The starting design is an 85-residue minibinder that lays its third strand alongside a strand of its target, a bacterial cupin type-2 domain-containing protein. Nothing here has been measured: the structures and the effects on binding are all computed predictions.

Target sequence: MQTGNLFTGFSTPRKGETFETLLSRRNLVIERIVSSAELSPQKYQQVQDEWIALLKGTAILEVDGKTIELNTGDYLFLPANTPHTVKWTSHGALWLAVHVY

Starting design: DLAYERAKGFLALYAGDPDVKTSIERLGPDHFRLRFKMVKNGEPYVFQILAPREKLSMPAKAKKIEGKYKKLVDKFIKEVKEIPQ

Predicted starting complex, target first:
């Protein structure tokens, strides 16, 4: 049995983002991401599906050419091979990411 | 680690292309994260693969899944190279 708290045990990086793998099992990876406001945007595409939730803060994404604003509590599903970029986040934005393969 | 060595071998297929940078990261006991990075017109493009260790440990399954990955990675590389300047 494994327990933890998503809102503790991390610090916000000065620049970029930090990634922590919370679970890696079978076809599933769950990670916590903490973003700074000093991002260097990169255009991502990936082979797996991804479900993300913004647990703290706000963010602006570009997904498949469309701008999407996320507020605390919002979630988004990124199907496999969907181009996306994190354009901006508030400092200390906290994400839960679930990857399914 | 046989799965890790196979994953590195897959990445090595792209070592001859100076426009492509690869990396591998372990994600706990069951996965590797493979990344293929390119820069076009000053913009970074990244293709990611969440590769299951179990399938990479089995020769027949590894060959099959690497074939699927190769098609996707090759398409990604082609599309980035075809972006207008």

Binder P44, V46 and Q48 pair backbone to backbone with target K43, Q45 and V47, while binder F47, I49 and L72 gather around that valine. At a neighbouring patch, binder L27, D30 and H31 meet the target around S24, and binder L50 and P52 reach target V29, H99 and Y101. Binder R33 forms a salt bridge with target E31. Each candidate makes one or two swaps in the incumbent, the best binder so far, and is judged against it.

The first candidate is E43A, in strand 3, where the glutamate only grazes target K43. It is predicted to bind much like the starting design, which remains the incumbent. The alanine makes no lasting contact, so the opposite charges probably contribute little at this fringe.

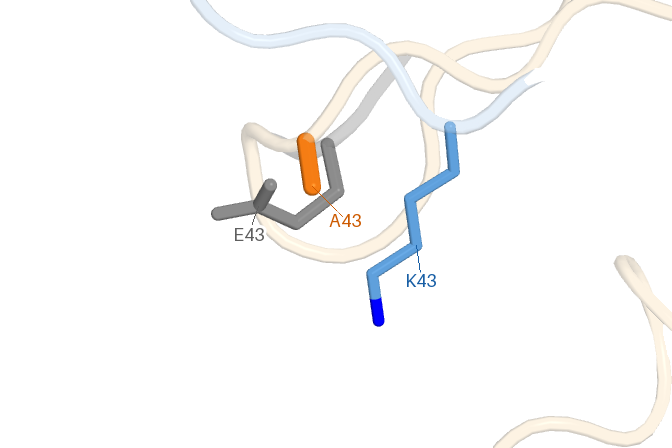
E43A beside target K43, with the old side chain in gray, the new one in orange and the target's residues in blue. In every panel, a dashed line is a polar contact in that particular model; the text follows the consensus of the predictions, so the two can differ.

Y69E replaces a helix 3 tyrosine that has no regular contact with the target. Here predicted binding stays about where it was, and the swap is not kept. The glutamate finds no partner either, and binder L72 slips off target V47 at no apparent cost.

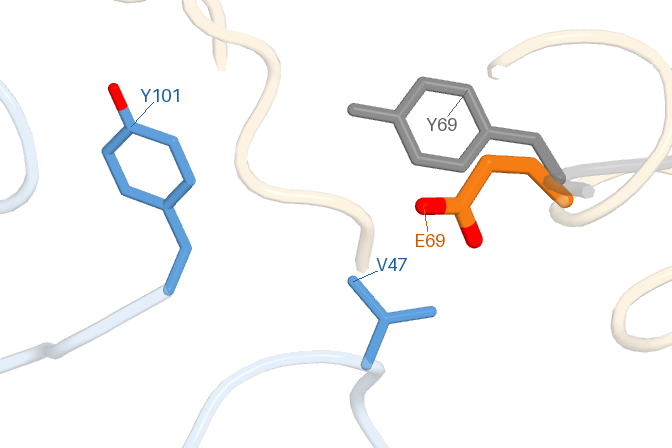
Y69E, with target V47 and Y101.

P52D changes the strand 3 proline that rests against target Y101. The prediction makes it a likely wash, so the proline stays. Aspartate keeps that contact and adds a hydrogen bond to the tyrosine, but binder L27 and D30 let go of the target's S24 and R25 stretch. Gain and loss may simply cancel.

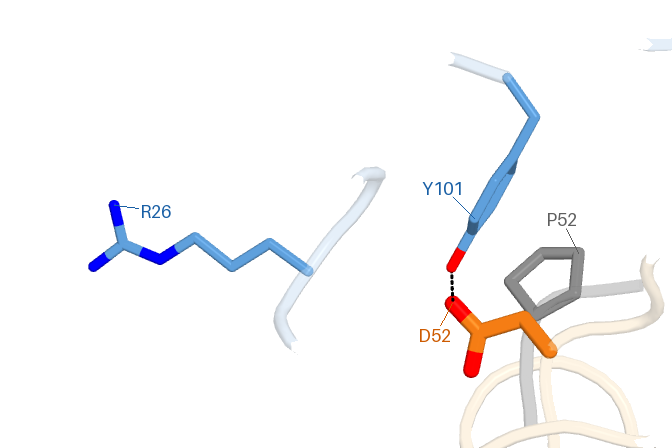
P52D, with target R26 and Y101.

F47Y adds a hydroxyl to the strand 3 ring lying across target Q45, Q46 and V47. The computed verdict is strongly stabilizing for binding, and this becomes the incumbent. The tyrosine still lies against the glutamines and, though it leaves the valine, now hydrogen-bonds to target N81. Backbone hydrogen bonds also appear from binder D30 to target S24 and from binder L50 to target Q48. Tyrosine plausibly suits this amide-rich surface because it offers both a flat face and a polar tip.

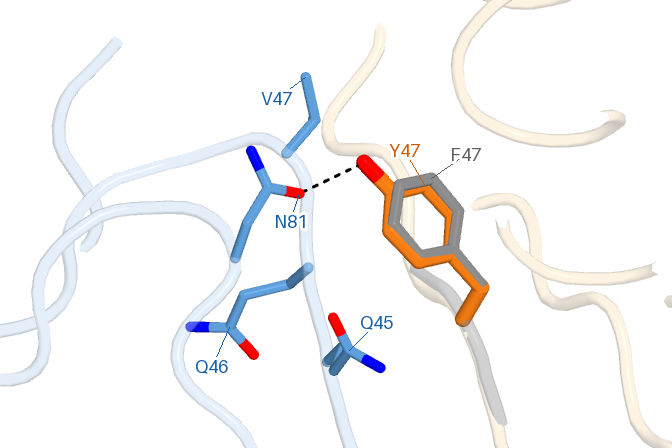
F47Y among target Q45, Q46, V47 and N81.

Next, K37S and I49V come together. The strand 2 lysine hydrogen-bonds to target Q42, and the strand 3 isoleucine touches target V47. Predicted affinity is roughly level with the incumbent, and neither swap is kept. Valine preserves its contact, serine loses touch with the target, and the backbone bond from binder L50 to target Q48 goes. The lysine's hydrogen bond looks dispensable, at least in this combination.

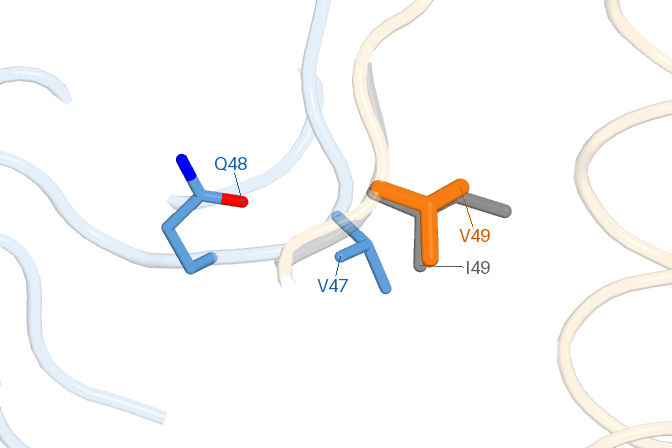
I49V, with target V47 and Q48.

K37L gives up the same bond to target Q42, this time for a leucine. Against the incumbent it is predicted to be far worse, and the binder can no longer be placed reliably. Losing the bond is an unlikely explanation, since serine loses it too. A branched hydrophobic group may sit badly in these polar surroundings, but the contacts do not settle it.

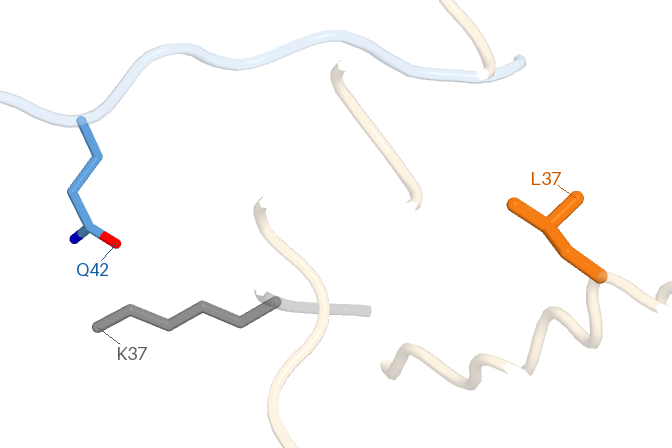
K37L laid onto the incumbent's pose, beside target Q42.

G28L with H31I probes the other patch. The loop glycine brushes target T21 and S24. The strand 2 histidine hydrogen-bonds to target S24, Y101 and the backbone of R26, while nestling against R25, V29 and Y101. This candidate is expected to bind far more loosely and is dropped. With no trustworthy placement to inspect, the cause could be the lost polar ring, bulk in place of a flexible glycine, or both.

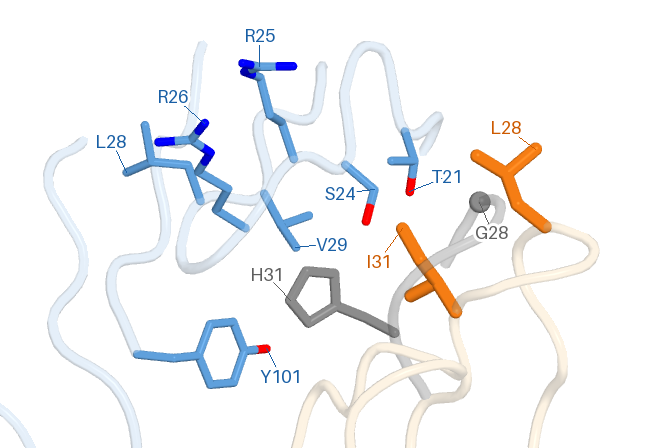
H31I and G28L, with target T21, S24, R25, R26, L28, V29 and Y101.

H31M changes that histidine alone, with its bonds to target S24, R26 and Y101. When it comes to this swap, modelled binding gets much worse. Methionine still touches target V29 and Y101 but makes none of the hydrogen bonds. Binder D30 also leaves target S24, and binder L50 loses its backbone bond while picking up target H99. Hydrophobic contact alone seems a poor substitute for the histidine's polar network.

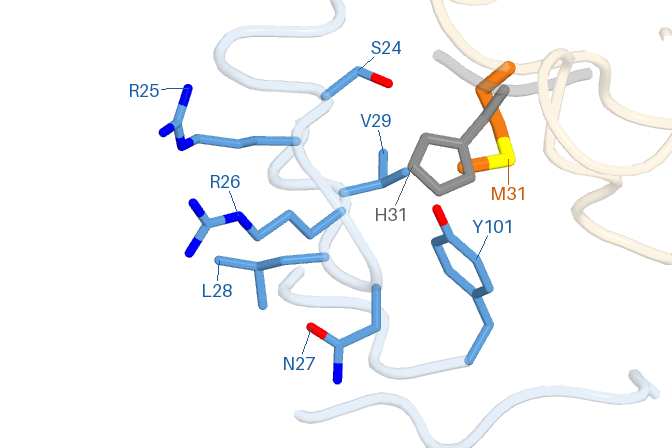
H31M, with target S24 through V29 and Y101.

L72E puts a charge on helix 3, where the leucine leans on target V47. It is a likely setback for predicted binding, and the leucine stays. Glutamate only skims target N81. Binder Y47 picks up the valine, but hydrogen bonds from binder K37 and L50 disappear. Since Y69E loses the leucine's contact harmlessly, the cost here probably comes from placing a carboxylate near a hydrophobic cluster, or from disturbing the binder's own packing.

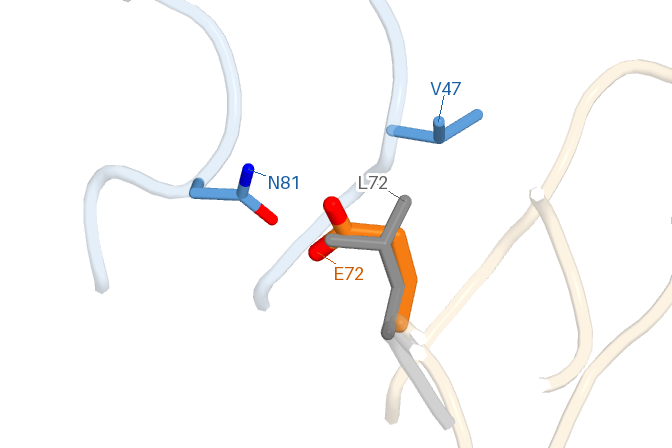
L72E, with target V47 and N81.

Y47S keeps a hydroxyl but removes the ring that covers target Q45 and Q46 and reaches N81. The predicted verdict is severely destabilizing for binding, with no dependable arrangement of the complex. Serine is presumably too short either to cover the glutamines or to reach the asparagine, so the hydroxyl seems useful only with the ring to carry it.

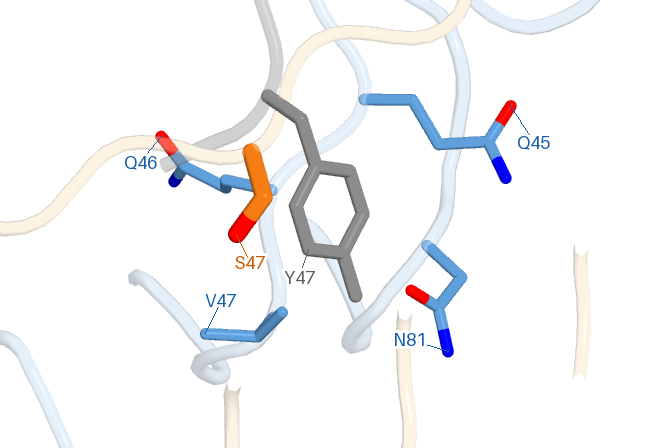
Y47S among target Q45, Q46, V47 and N81.

H31Y and P44T alter both patches: the histidine bonded to target S24, R26 and Y101, and the strand 3 proline that touches target Q42 and pairs with K43. The result is a large loss of predicted affinity, so the F47Y design remains the incumbent. Threonine reproduces the proline's contacts. Tyrosine keeps the bond to the target's R26 backbone and touches V29 and Y101, but loses the hydrogen bonds to S24 and Y101, and binder D30 and K37 lose bonds too. Suspicion falls on H31Y, although the pair does not isolate it.

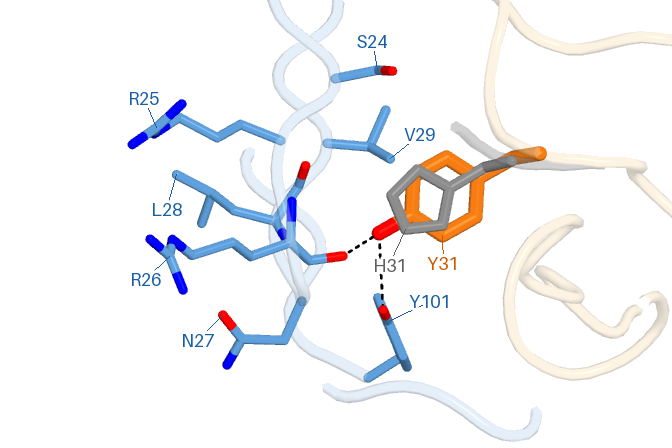
H31Y, with target S24 through V29 and Y101.

P29D and L50I change a loop proline that grazes target S24 and a strand 3 leucine that lies against target V29, Q48 and Y101. Set against the incumbent, the pair is predicted to be better, and both swaps are carried forward. Aspartate remains peripheral. Isoleucine keeps target V29 and Q48, backbone bond included, and exchanges Y101 for H99, while binder D30 and Q48 shed some contacts. A β-branched residue may suit the strand, and aspartate the loop, but neither can claim the gain alone.

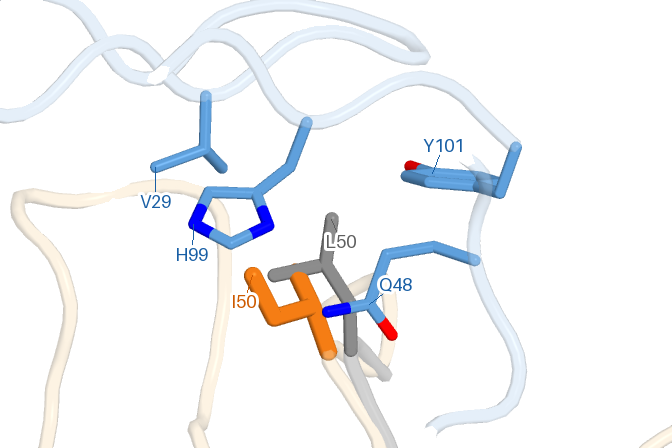
L50I, with target V29, Q48, H99 and Y101.

G28Q with Y45F enlarges the glycine near target T21 and S24 and removes the hydroxyl from a strand 3 tyrosine resting on target K43. This binder is predicted to hold the target far more loosely, and its position becomes uncertain. Both candidates that replace binder G28 fare badly, suggesting that the loop needs glycine's compactness or backbone freedom, but each carries a second swap that could be responsible.

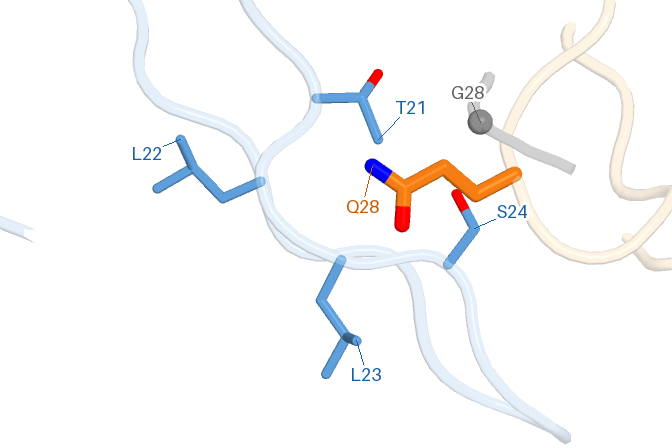
G28Q, with target T21, L22, L23 and S24.

D30N neutralizes the loop aspartate that sits against target S24. With this swap, computed binding stays about where it was, and the incumbent stands. Asparagine gains hydrogen bonds with that serine, so a richer set of contacts need not mean a better design.

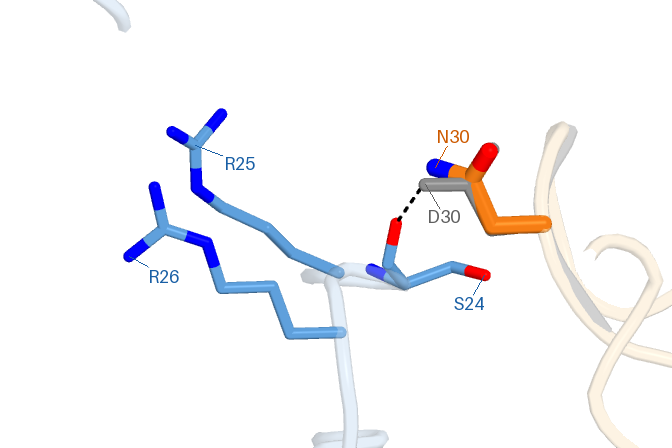
D30N, with target S24, R25 and R26.

I49V now comes on its own, trimming the isoleucine beside target V47. It is likely a wash for predicted binding and is not kept. Valine holds the contact, and small gains at binder L27, D30 and Q48 accompany the loss of binder I50's backbone bond. Either β-branched side chain appears sufficient.

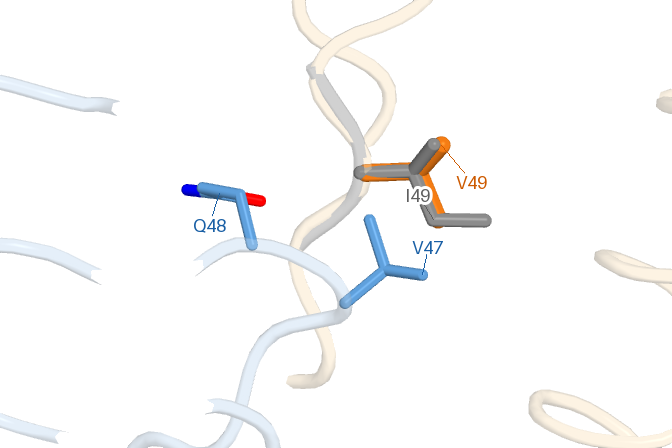
I49V as a single swap, with target V47 and Q48.

D30P returns to the aspartate against target S24, this time constraining the backbone. The modelled verdict is destabilizing for binding. Proline still touches the serine, binder D29 gains a backbone bond to it, and binder L27 reaches target V29, so the contacts do not explain the decline. With asparagine tolerated, proline's rigidity or missing amide hydrogen is a likelier cause than the lost charge.

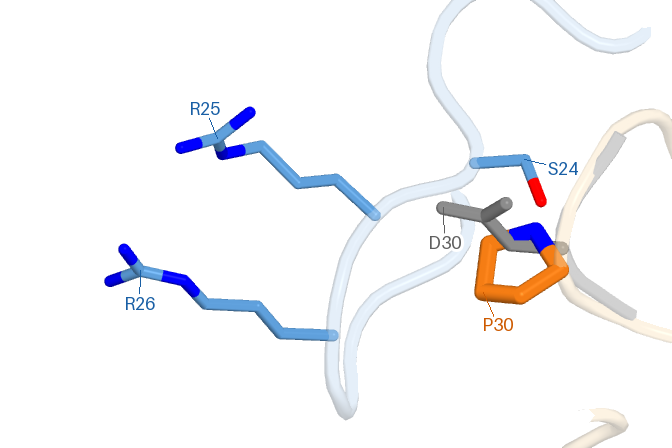
D30P, with target S24, R25 and R26.

V46M lengthens a residue in the middle of the paired strand, where valine touches target Q42 and Y44 and its backbone bonds to K43 and Q45. Predicted affinity falls sharply, and the valine stays. Methionine retains the backbone pairing and target Y44 but loses Q42. The site probably prefers a compact, strand-favoring side chain to a long flexible one.

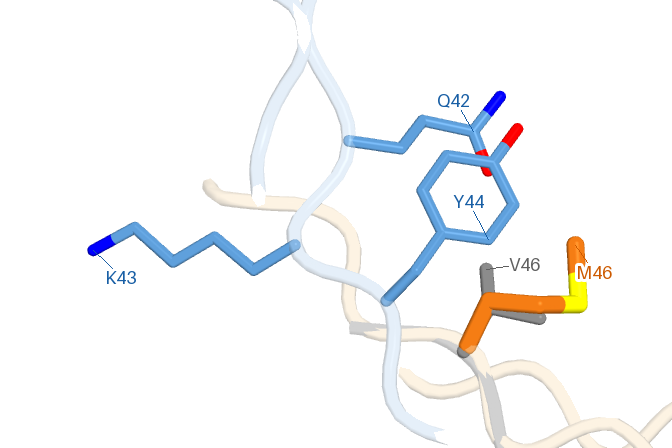
V46M, with target Q42, K43 and Y44.

L27H replaces the strand 1 leucine whose backbone hydrogen-bonds to target S24. Compared with the incumbent, it comes out far worse in the prediction. Histidine bonds to target T21 instead, binder D30 leaves target S24, and binder I50 loses its backbone bond to target Q48. The new interaction may draw this edge of the binder out of position.

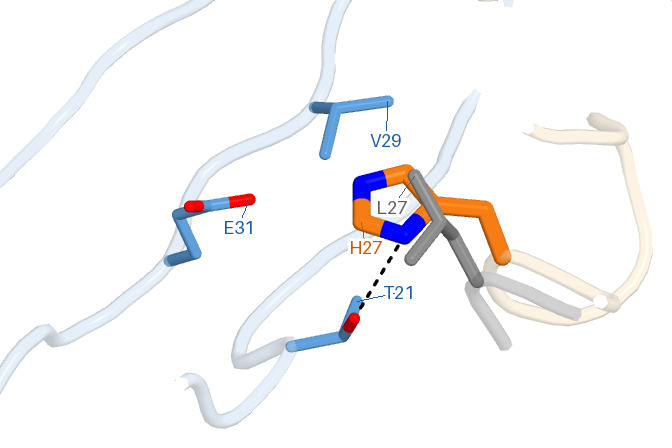
L27H, with target T21, V29 and E31.

R35L changes a strand 2 arginine that has only glancing contact with target F19 and Y44. This candidate is predicted to bind more tightly and becomes the incumbent. Leucine itself makes no consistent contact, but binder D30 now meets target R25 and binder Q48 settles against target Q46. The benefit looks indirect, perhaps from steadying the sheet or removing a long charged group from beside aromatic residues.

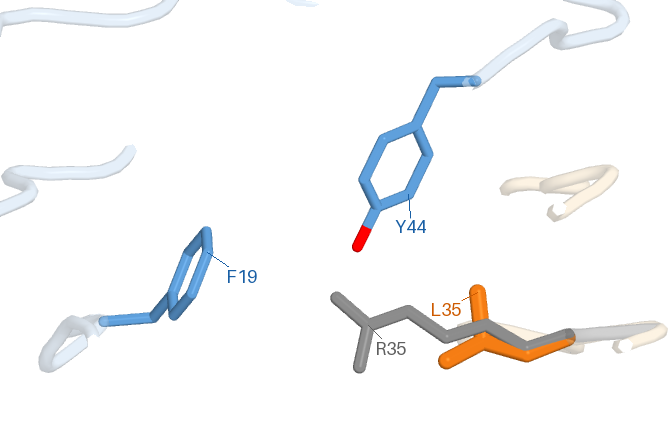
R35L, with target F19 and Y44.

That design, carrying P29D, R35L, F47Y and L50I, is the best of the series. It is predicted to bind far better than the start, and its interface is modelled with confidence.

Final design: DLAYERAKGFLALYAGDPDVKTSIERLGDDHFRLLFKMVKNGEPYVYQIIAPREKLSMPAKAKKIEGKYKKLVDKFIKEVKEIPQ

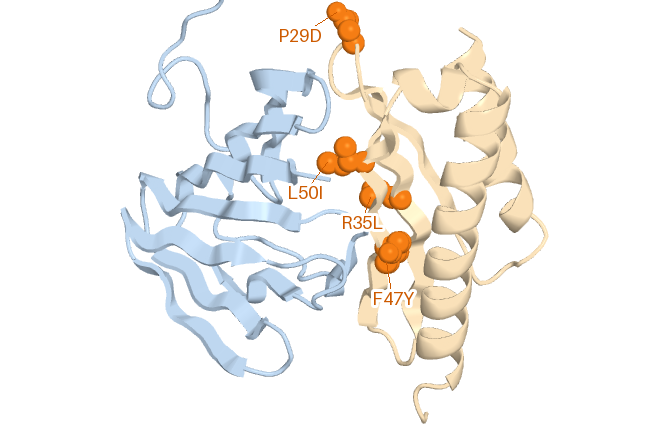
The whole final complex, with the target in pale blue, the binder in pale orange and the side chains that differ from the start as orange spheres.

The predictions favor a binder that pairs a strand with target K43 to V47 and also holds the patch around target S24. On the binder's strand they favor compact valine at 46 and, most clearly, tyrosine at 47, whose ring covers target Q45 and Q46 while its hydroxyl reaches N81. Isoleucine or valine at binder 49 and leucine at 72 suit target V47, which binder Y69 also touches in the final complex. At the other patch they favor histidine at binder 31 for its hydrogen bonds, leucine at 27, and aspartate or asparagine at 30. Binder I50 and D29 are supported only as a pair, and leucine is preferred to arginine at 35. The salt bridge from binder R33 to target E31 is present at both start and finish, but untested.

In the binder, the predictions argue against methionine at 31 or 46, serine at 47, histidine at 27, proline at 30, leucine at 37 and glutamate at 72, and more tentatively against replacing G28. An extra hydrogen bond at the rim earns little by itself; the favored polar groups are those on side chains that also fit closely against the target's surface.